Client: My target is a plasmid stabilization protein from Nostocales: MKYRVIILPVAKADMKTAAKWIRQNDSSEKAKAWVSEINKAIVTLSTFPARCALAPISDTFEEEIRQLLYGQGRGIYRILFTIQDETVVVLRVLHSARDIDSEF

The starting design is a 77-residue minibinder: MKKLIKDFIKFYKRIKKSGGKDFLKEFKKFIKEEAKDDPEFAKIAYEAVKKTLKKYGPKLAYMAAALVVAKLIVKQQ

Backbone model:
């Protein structure tokens, strides 16, 4: 079964913020590559999204919030999403270390 | 659908501009419009977001609002 994947506006903003940080602290080329690769990772959620483990915050909401990890080393991002019927809804894209006080 | 997402963007921008001051007021407007065909859902969603805001603060309240939007996407199909 194939799921429709929708990226909510705040998750798109998360991605833009991350790309901006990479552009400023690394390079424009690395930022563009990151955007391309994280979108590919999100697209994989169209198949078997339930393979991804529940995120710890799932307990707080009494909802199944899952996480897909992307990256390696200090560049690991958490793609937080929920499965609603045949739709995957991407809620946030957070850097594991530096997004402690991310957007509202 | 597309109207839902546009309205959620407007909600988010207004809350960000006001520094979160009118979170519940703006979410109430949002959910009454987007779930007008299901007032019980609108009431339950509002109360869940309100409780989350009071207990855990605005960061998690926004997560609660995003989860409501995820449910609305499916309801409007």
């Amino acid at each position: 079964m194939k799921y429709r994947v929708i990226i909510l506006p705040v998750a798109k903003a998360d991605m833009k913020t991350a790309a901006k940080w990479i552009r400023q602290n690394d390079s424009s080329e690395k930022a563009k590559a990151w955007v391309s690769e994280i979108n590919k990772a999100i697209v994989t959620l169209s198949t078997f999204p339930a393979r991804c483990a529940l995120a710890p915050i799932s307990d707080t909401f009494e909802e199944e919030i899952r996480q897909l990890l992307y990256g390696q080393g200090r560049g690991i991002y958490r793609i937080l999403f929920t499965i609603q019927d045949e739709t995957v809804v991407v809620l946030r894209v957070l850097h594991s270390a530096r997004d402690i006080d991310s957007e509202f | 659908m597309k109207k839902l997402i546009k309205d959620f963007i407007k909600f988010y921008k207004r809350i960000k501009k006001s520094g979160g001051k009118d979170f519940l007021k703006e979410f109430k407007k949002f959910i009454k419009e987007e779930a007008k065909d299901d007032p019980e859902f609108a009431k339950i969603a509002y109360e869940a977001v309100k409780k989350t805001l009071k207990k855990y603060g605005p960061k998690l309240a926004y997560m609660a609002a995003a989860l409501v939007v995820a449910k609305l996407i499916v309801k409007q199909q």

How does it sit?

Consultant: The binder's fourth helix lays L60, M63, L67 and A70 across a hydrophobic patch that includes target I57, F61, I65, V89 and L91, while binder K71 pairs with target E63. Its first helix covers target P9 and V10. Every structure and outcome here is computed rather than measured.

Client: What does I5L/V68I do?

Consultant: Binder I5 rests on target P9, while V68 has no consistent partner. The variant ranks better and becomes the template, the design that subsequent swaps build on. L5 keeps that contact and I68 gains none, so the contacts leave the improvement unexplained.

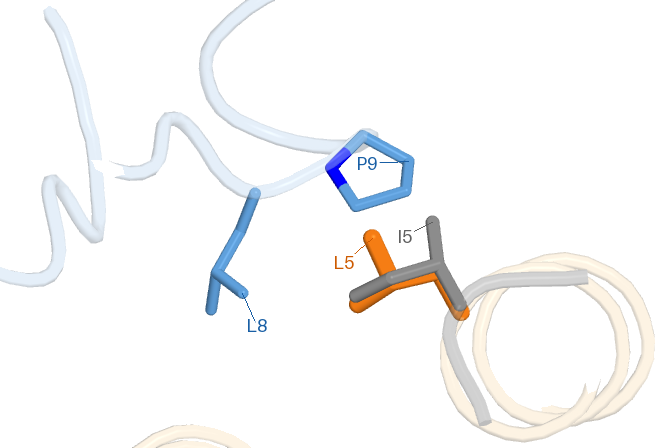
I5L beside target L8 and P9, with the old side chain gray, the new one orange and target residues blue. Only one of the repeated predictions is pictured each time, with dashes for its possible hydrogen bonds; a bond that most other predictions lack is treated as absent in the text.

Client: And I15V/A48R?

Consultant: In this template, neither I15 in helix 1 nor A48 in helix 3 steadily touches the target. The variant ranks far better, and both swaps carry forward. R48 forms a salt bridge with target E63, and binder Y62 settles against target V10. The new charge pair is the likeliest reason, though V15 may contribute.

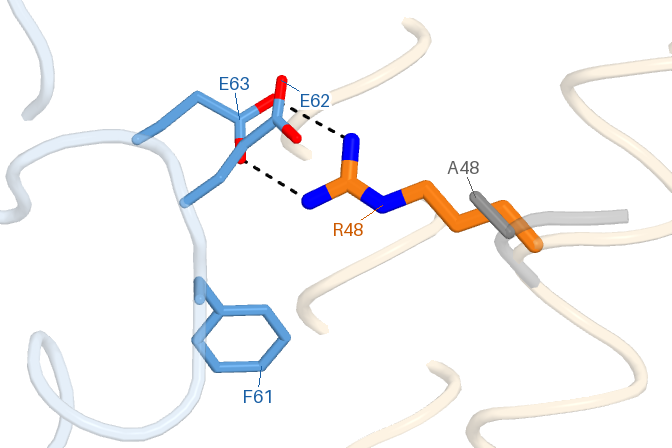
A48R near target F61, E62 and E63.

Client: What about R48A/K59S?

Consultant: R48 bridges to target E63, while K59 lies along target S102 and E103, hydrogen-bonding to the S102 backbone. This underperforms heavily in silico. The bridge disappears and S59 keeps only E103, so either lost polar interaction could be responsible.

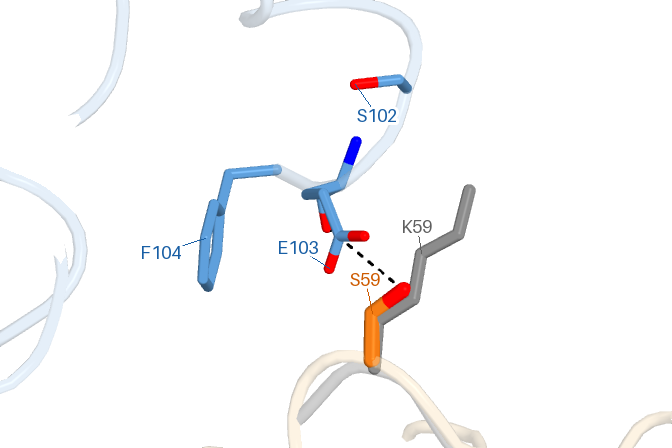
K59S beside target S102, E103 and F104.

Client: How does R48K/L67I fare?

Consultant: Besides R48's bridge, this involves L67, nestled among target F61, E63, I65 and T82. It ranks worse. Lysine preserves the bridge, but I67 loses T82. Isoleucine's branching near the backbone may fit poorly, or lysine may replace arginine imperfectly.

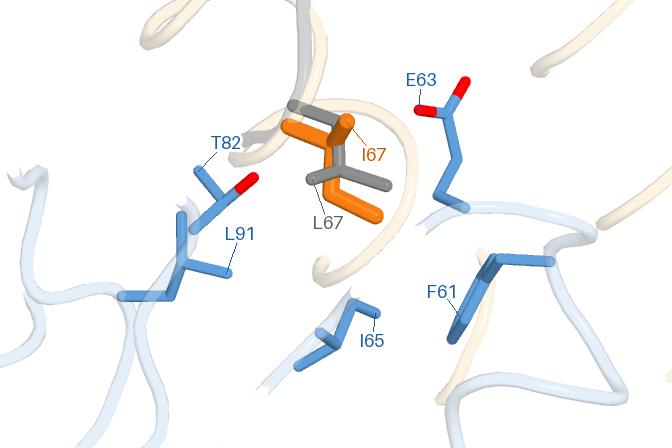
L67I among target F61, E63, I65, T82 and L91.

Client: And L60F/V74Y?

Consultant: L60 touches target I57 and F61; V74, farther along helix 4, meets target Q84 and D85. The pair is predicted to be very harmful. Y74 keeps its neighbors and F60 also reaches target T60, E103 and F104, but binder K59, Y62 and L67 lose contacts. The bulky rings may shift the helix.

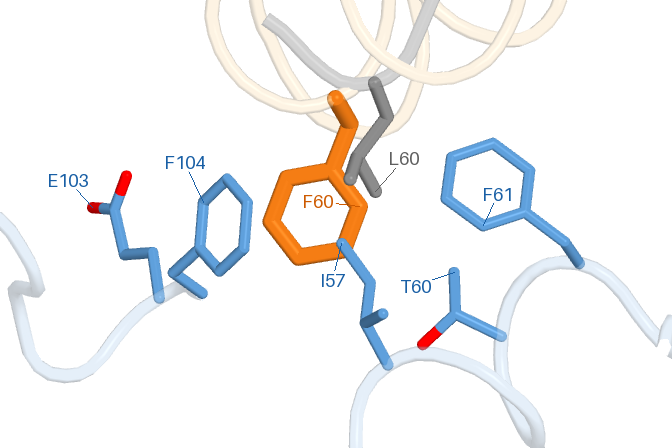
L60F with target I57, T60, F61, E103 and F104.

Client: What happens with L5I/L67W?

Consultant: L5 sits on target P9, and L67 in the central patch. The variant ranks far worse. I5 still meets P9, but W67 loses target I65, and binder K71 loses its bridge to target E63. Tryptophan is probably too large here, although the reversal at position 5 may also cost something.

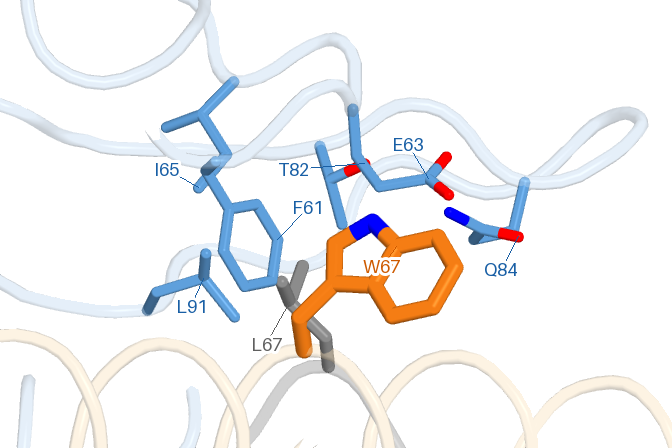
L67W among target F61, E63, I65 and T82.

Client: And M63Q/L67I?

Consultant: M63 lies against target F61, I65 and L91, a helical turn from binder L67. This underperforms by a wide margin in silico. Q63 trades I65 and L91 for target R92, and I67 again misses target T82. A polar amide may suit this greasy surface poorly, but neither swap is isolated.

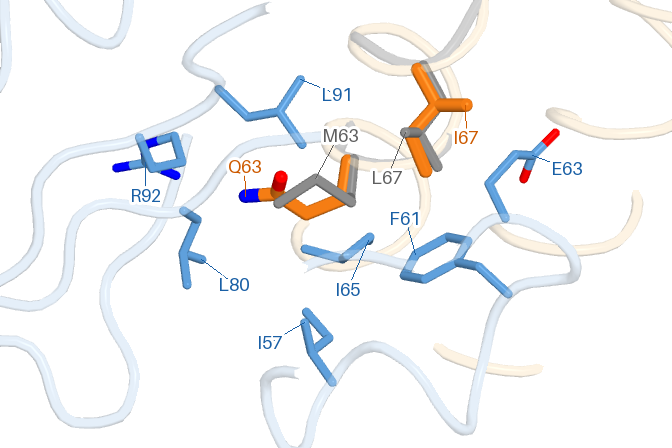
M63Q/L67I facing target F61, I65, L91 and R92.

Client: What of R48A/V74L?

Consultant: R48 pairs with target E63, and V74 leans on target Q84 and D85. The variant ranks far worse. Its placement is too uncertain to read contacts from. Another large drop involving R48A suggests that the bridge matters, without clearing V74L.

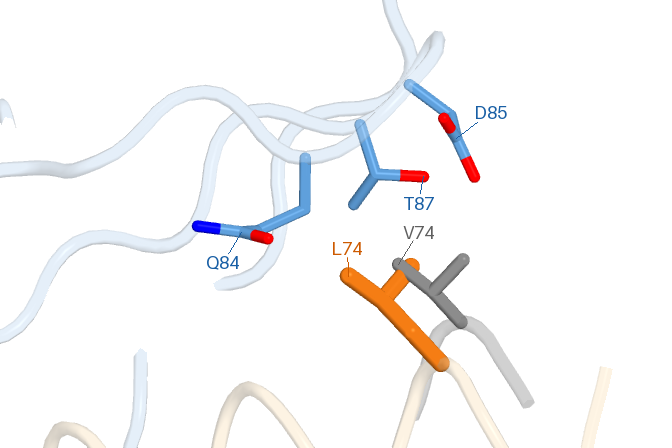
V74L with target Q84, D85 and T87.

Client: How about V74Q/Q76L?

Consultant: V74 has those same neighbors, while binder Q76 makes no lasting contact. Together the swaps are predicted to be harmful. Q74 adds a hydrogen bond to target D85, L76 stays unengaged, and binder K59 slips off target E103. An exposed hydrogen bond may gain little because it competes with water.

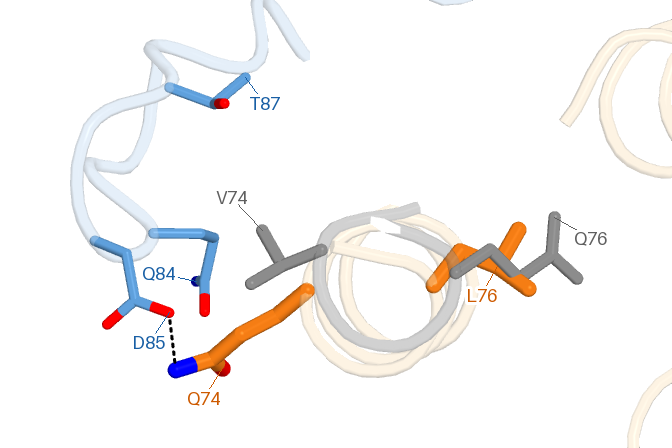
V74Q/Q76L near target Q84, D85 and T87.

Client: And I9E/Y62M?

Consultant: I9 covers target P9 and V10, and Y62 also touches V10. This outperforms the template in silico and replaces it. E9 keeps P9, while M62 only grazes target V10, R92 and F104. However, binder F8 now meets target P9 and V10, and binder Y12 reaches target A13, so helix 1 may seat better. Neither swap can take sole credit.

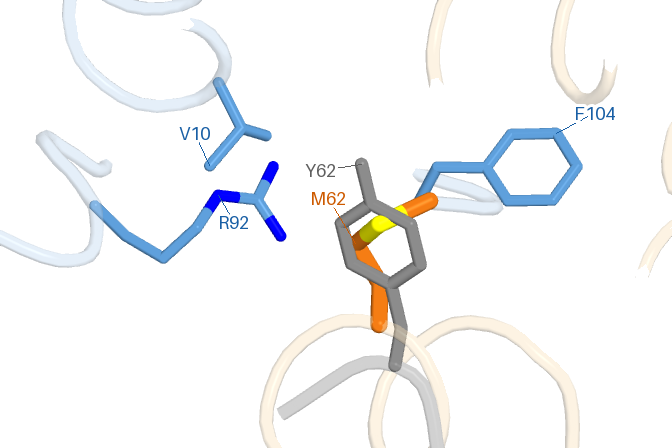
Y62M near target V10, R92 and F104.

Client: What does L60R/L67F do?

Consultant: L60 covers target I57 and F61; L67 now touches target F61, E63, I65, T82 and L91. The variant ranks worse. R60 hydrogen-bonds to target T60 but leaves F61, and F67 retains only E63 and T82. Lost hydrophobic packing is the likely cost.

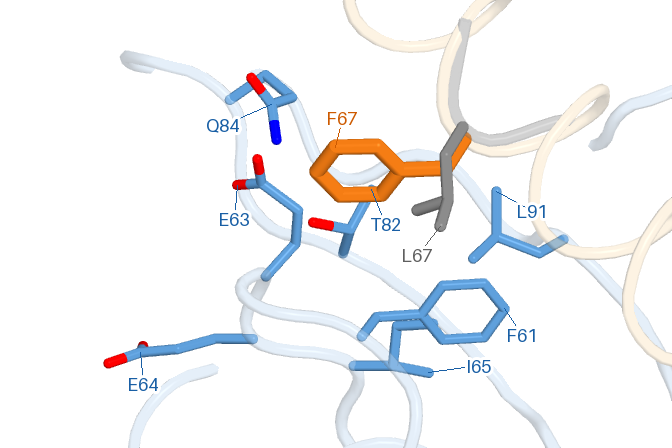
L67F among target F61, E63, I65, T82 and L91.

Client: And Y12F/Q77A?

Consultant: Y12 spans target P9, V10 and A13, and the terminal Q77 rests against target R4. The ranking is about the same, so the template stays. F12 keeps V10 and A13, while A77 scarcely reaches R4. Neither the hydroxyl nor the glutamine side chain appears essential.

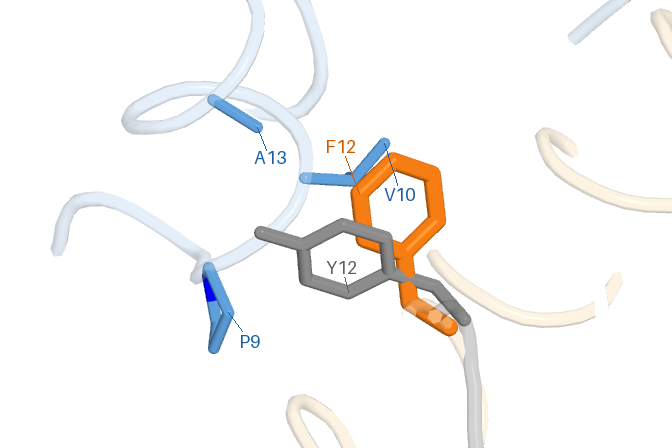
Y12F beside target P9, V10 and A13.

Client: What about G19K/M63V?

Consultant: G19, in a loop, skims target E103 and F104, while M63 contacts target F61, I65 and L91. The pair is predicted to be harmless but brings no gain and is not kept. K19 only brushes F104, and V63 meets target I57 and F61, suggesting that a smaller hydrophobic residue can serve.

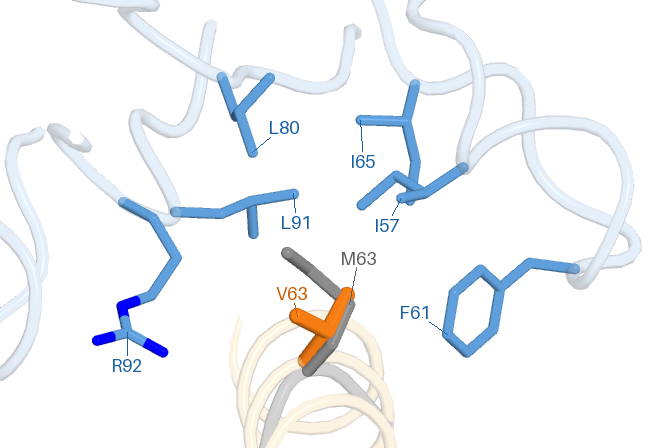
M63V among target I57, F61, I65 and L91.

Client: How does A64V/A66Q compare?

Consultant: A64 lightly touches target F61, as A66 does target L8 and L91. It ranks about level, leaving the template unchanged. V64 engages F61, and Q66 meets target L8, V10 and L91, hydrogen-bonding to the L91 backbone. Contacts lost by binder L5, F8 and Y56 may offset those gains.

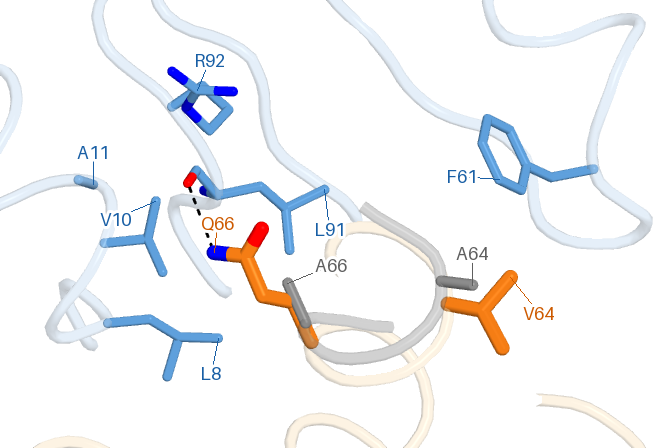
A64V/A66Q near target L8, V10, F61 and L91.

Client: And M62V/A70I?

Consultant: M62 grazes target V10, R92 and F104, and A70 sits against target V89. This underperforms in silico. V62 engages V10 and I70 adds target T82, Q84 and L91, but binder M63 loses L91 and binder L67 loses T82. Isoleucine may be crowding out its neighbors.

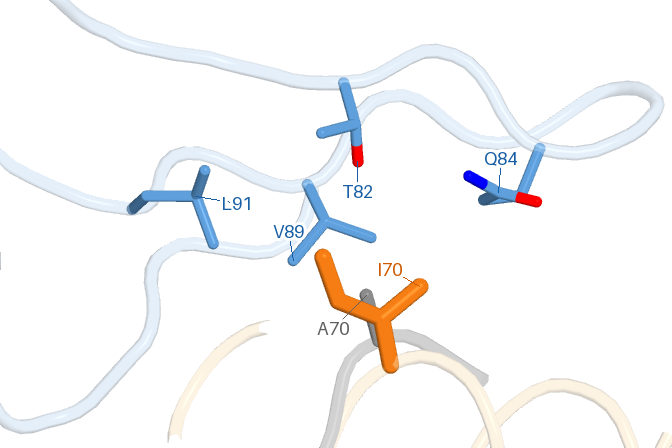
A70I among target T82, Q84, V89 and L91.

Client: What comes of M1Y/E9I?

Consultant: M1 touches target I6, and E9 touches target P9. The variant ranks worse. Both contacts survive, but binder F8 loses P9 and binder Y12 loses target A13. Those arrived with I9E/Y62M, hinting that glutamate helps position helix 1, though Y1 could also be responsible.

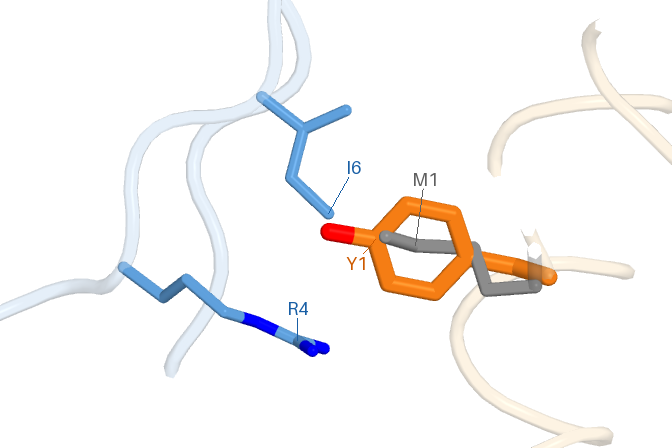
M1Y beside target R4 and I6.

Client: And G19Y/M63F?

Consultant: G19 skims target E103 and F104, and M63 lies on target F61, I65 and L91. The ranking is essentially unchanged, and the template stays. Y19 finds no stable partner, while F63 meets target I57, F61, L80, R92 and L94. Binder K59 loses its backbone hydrogen bond to E103. Position 63 seems to accept varied hydrophobic shapes.

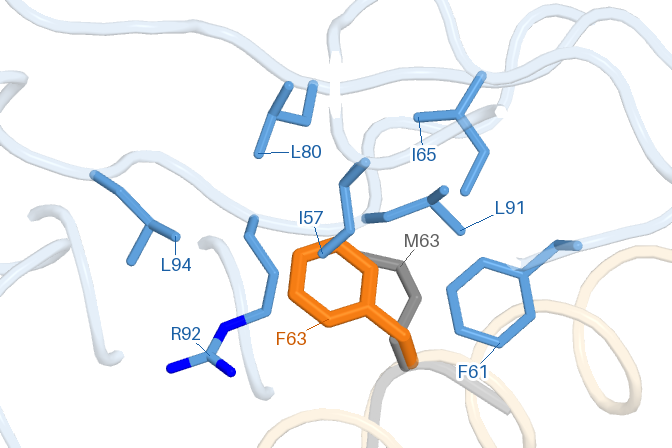
M63F among target I57, F61, L80, R92 and L94.

Client: Which design ranks best overall?

Consultant: The one carrying I5L/I9E/I15V/A48R/Y62M/V68I, which ranks far better than the start and has a confidently predicted interface: MKKLLKDFEKFYKRVKKSGGKDFLKEFKKFIKEEAKDDPEFAKIAYERVKKTLKKYGPKLAMMAAALIVAKLIVKQQ

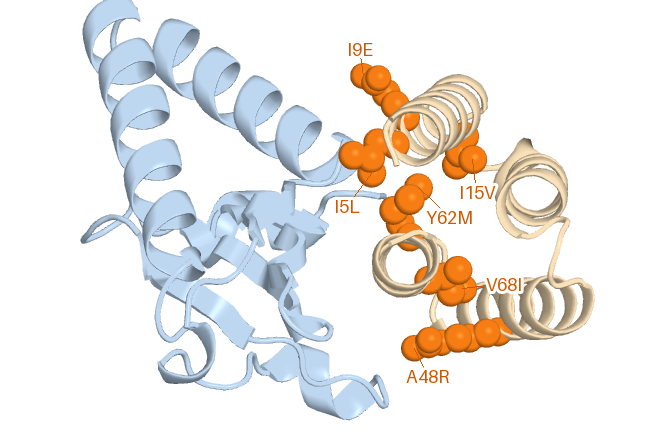
The final complex, with the target pale blue, the binder pale orange and side chains that differ from the start as orange spheres.

Client: So what does this target want from a binder?

Consultant: The predictions favor a hydrophobic helix face over target I57, F61, I65, V89 and L91, with leucine at binder positions 60 and 67, a nonpolar residue at 63 and a small one at 70. Beside that patch, they favor positive charges, binder R48 and K71, against target E63.

At the edges, they favor binder L5, F8, E9 and an aromatic residue at 12 around target P9 and V10, binder K59 hydrogen-bonding to the backbone of the target's tail, and a compact V74 against target Q84 and D85.

Because the swaps come in pairs, these individual preferences are inferences. Still, the predictions argue against removing R48, reshaping L67, making position 63 polar, or enlarging 60, 70 or 74. Added contacts seem to offer little when they displace existing ones.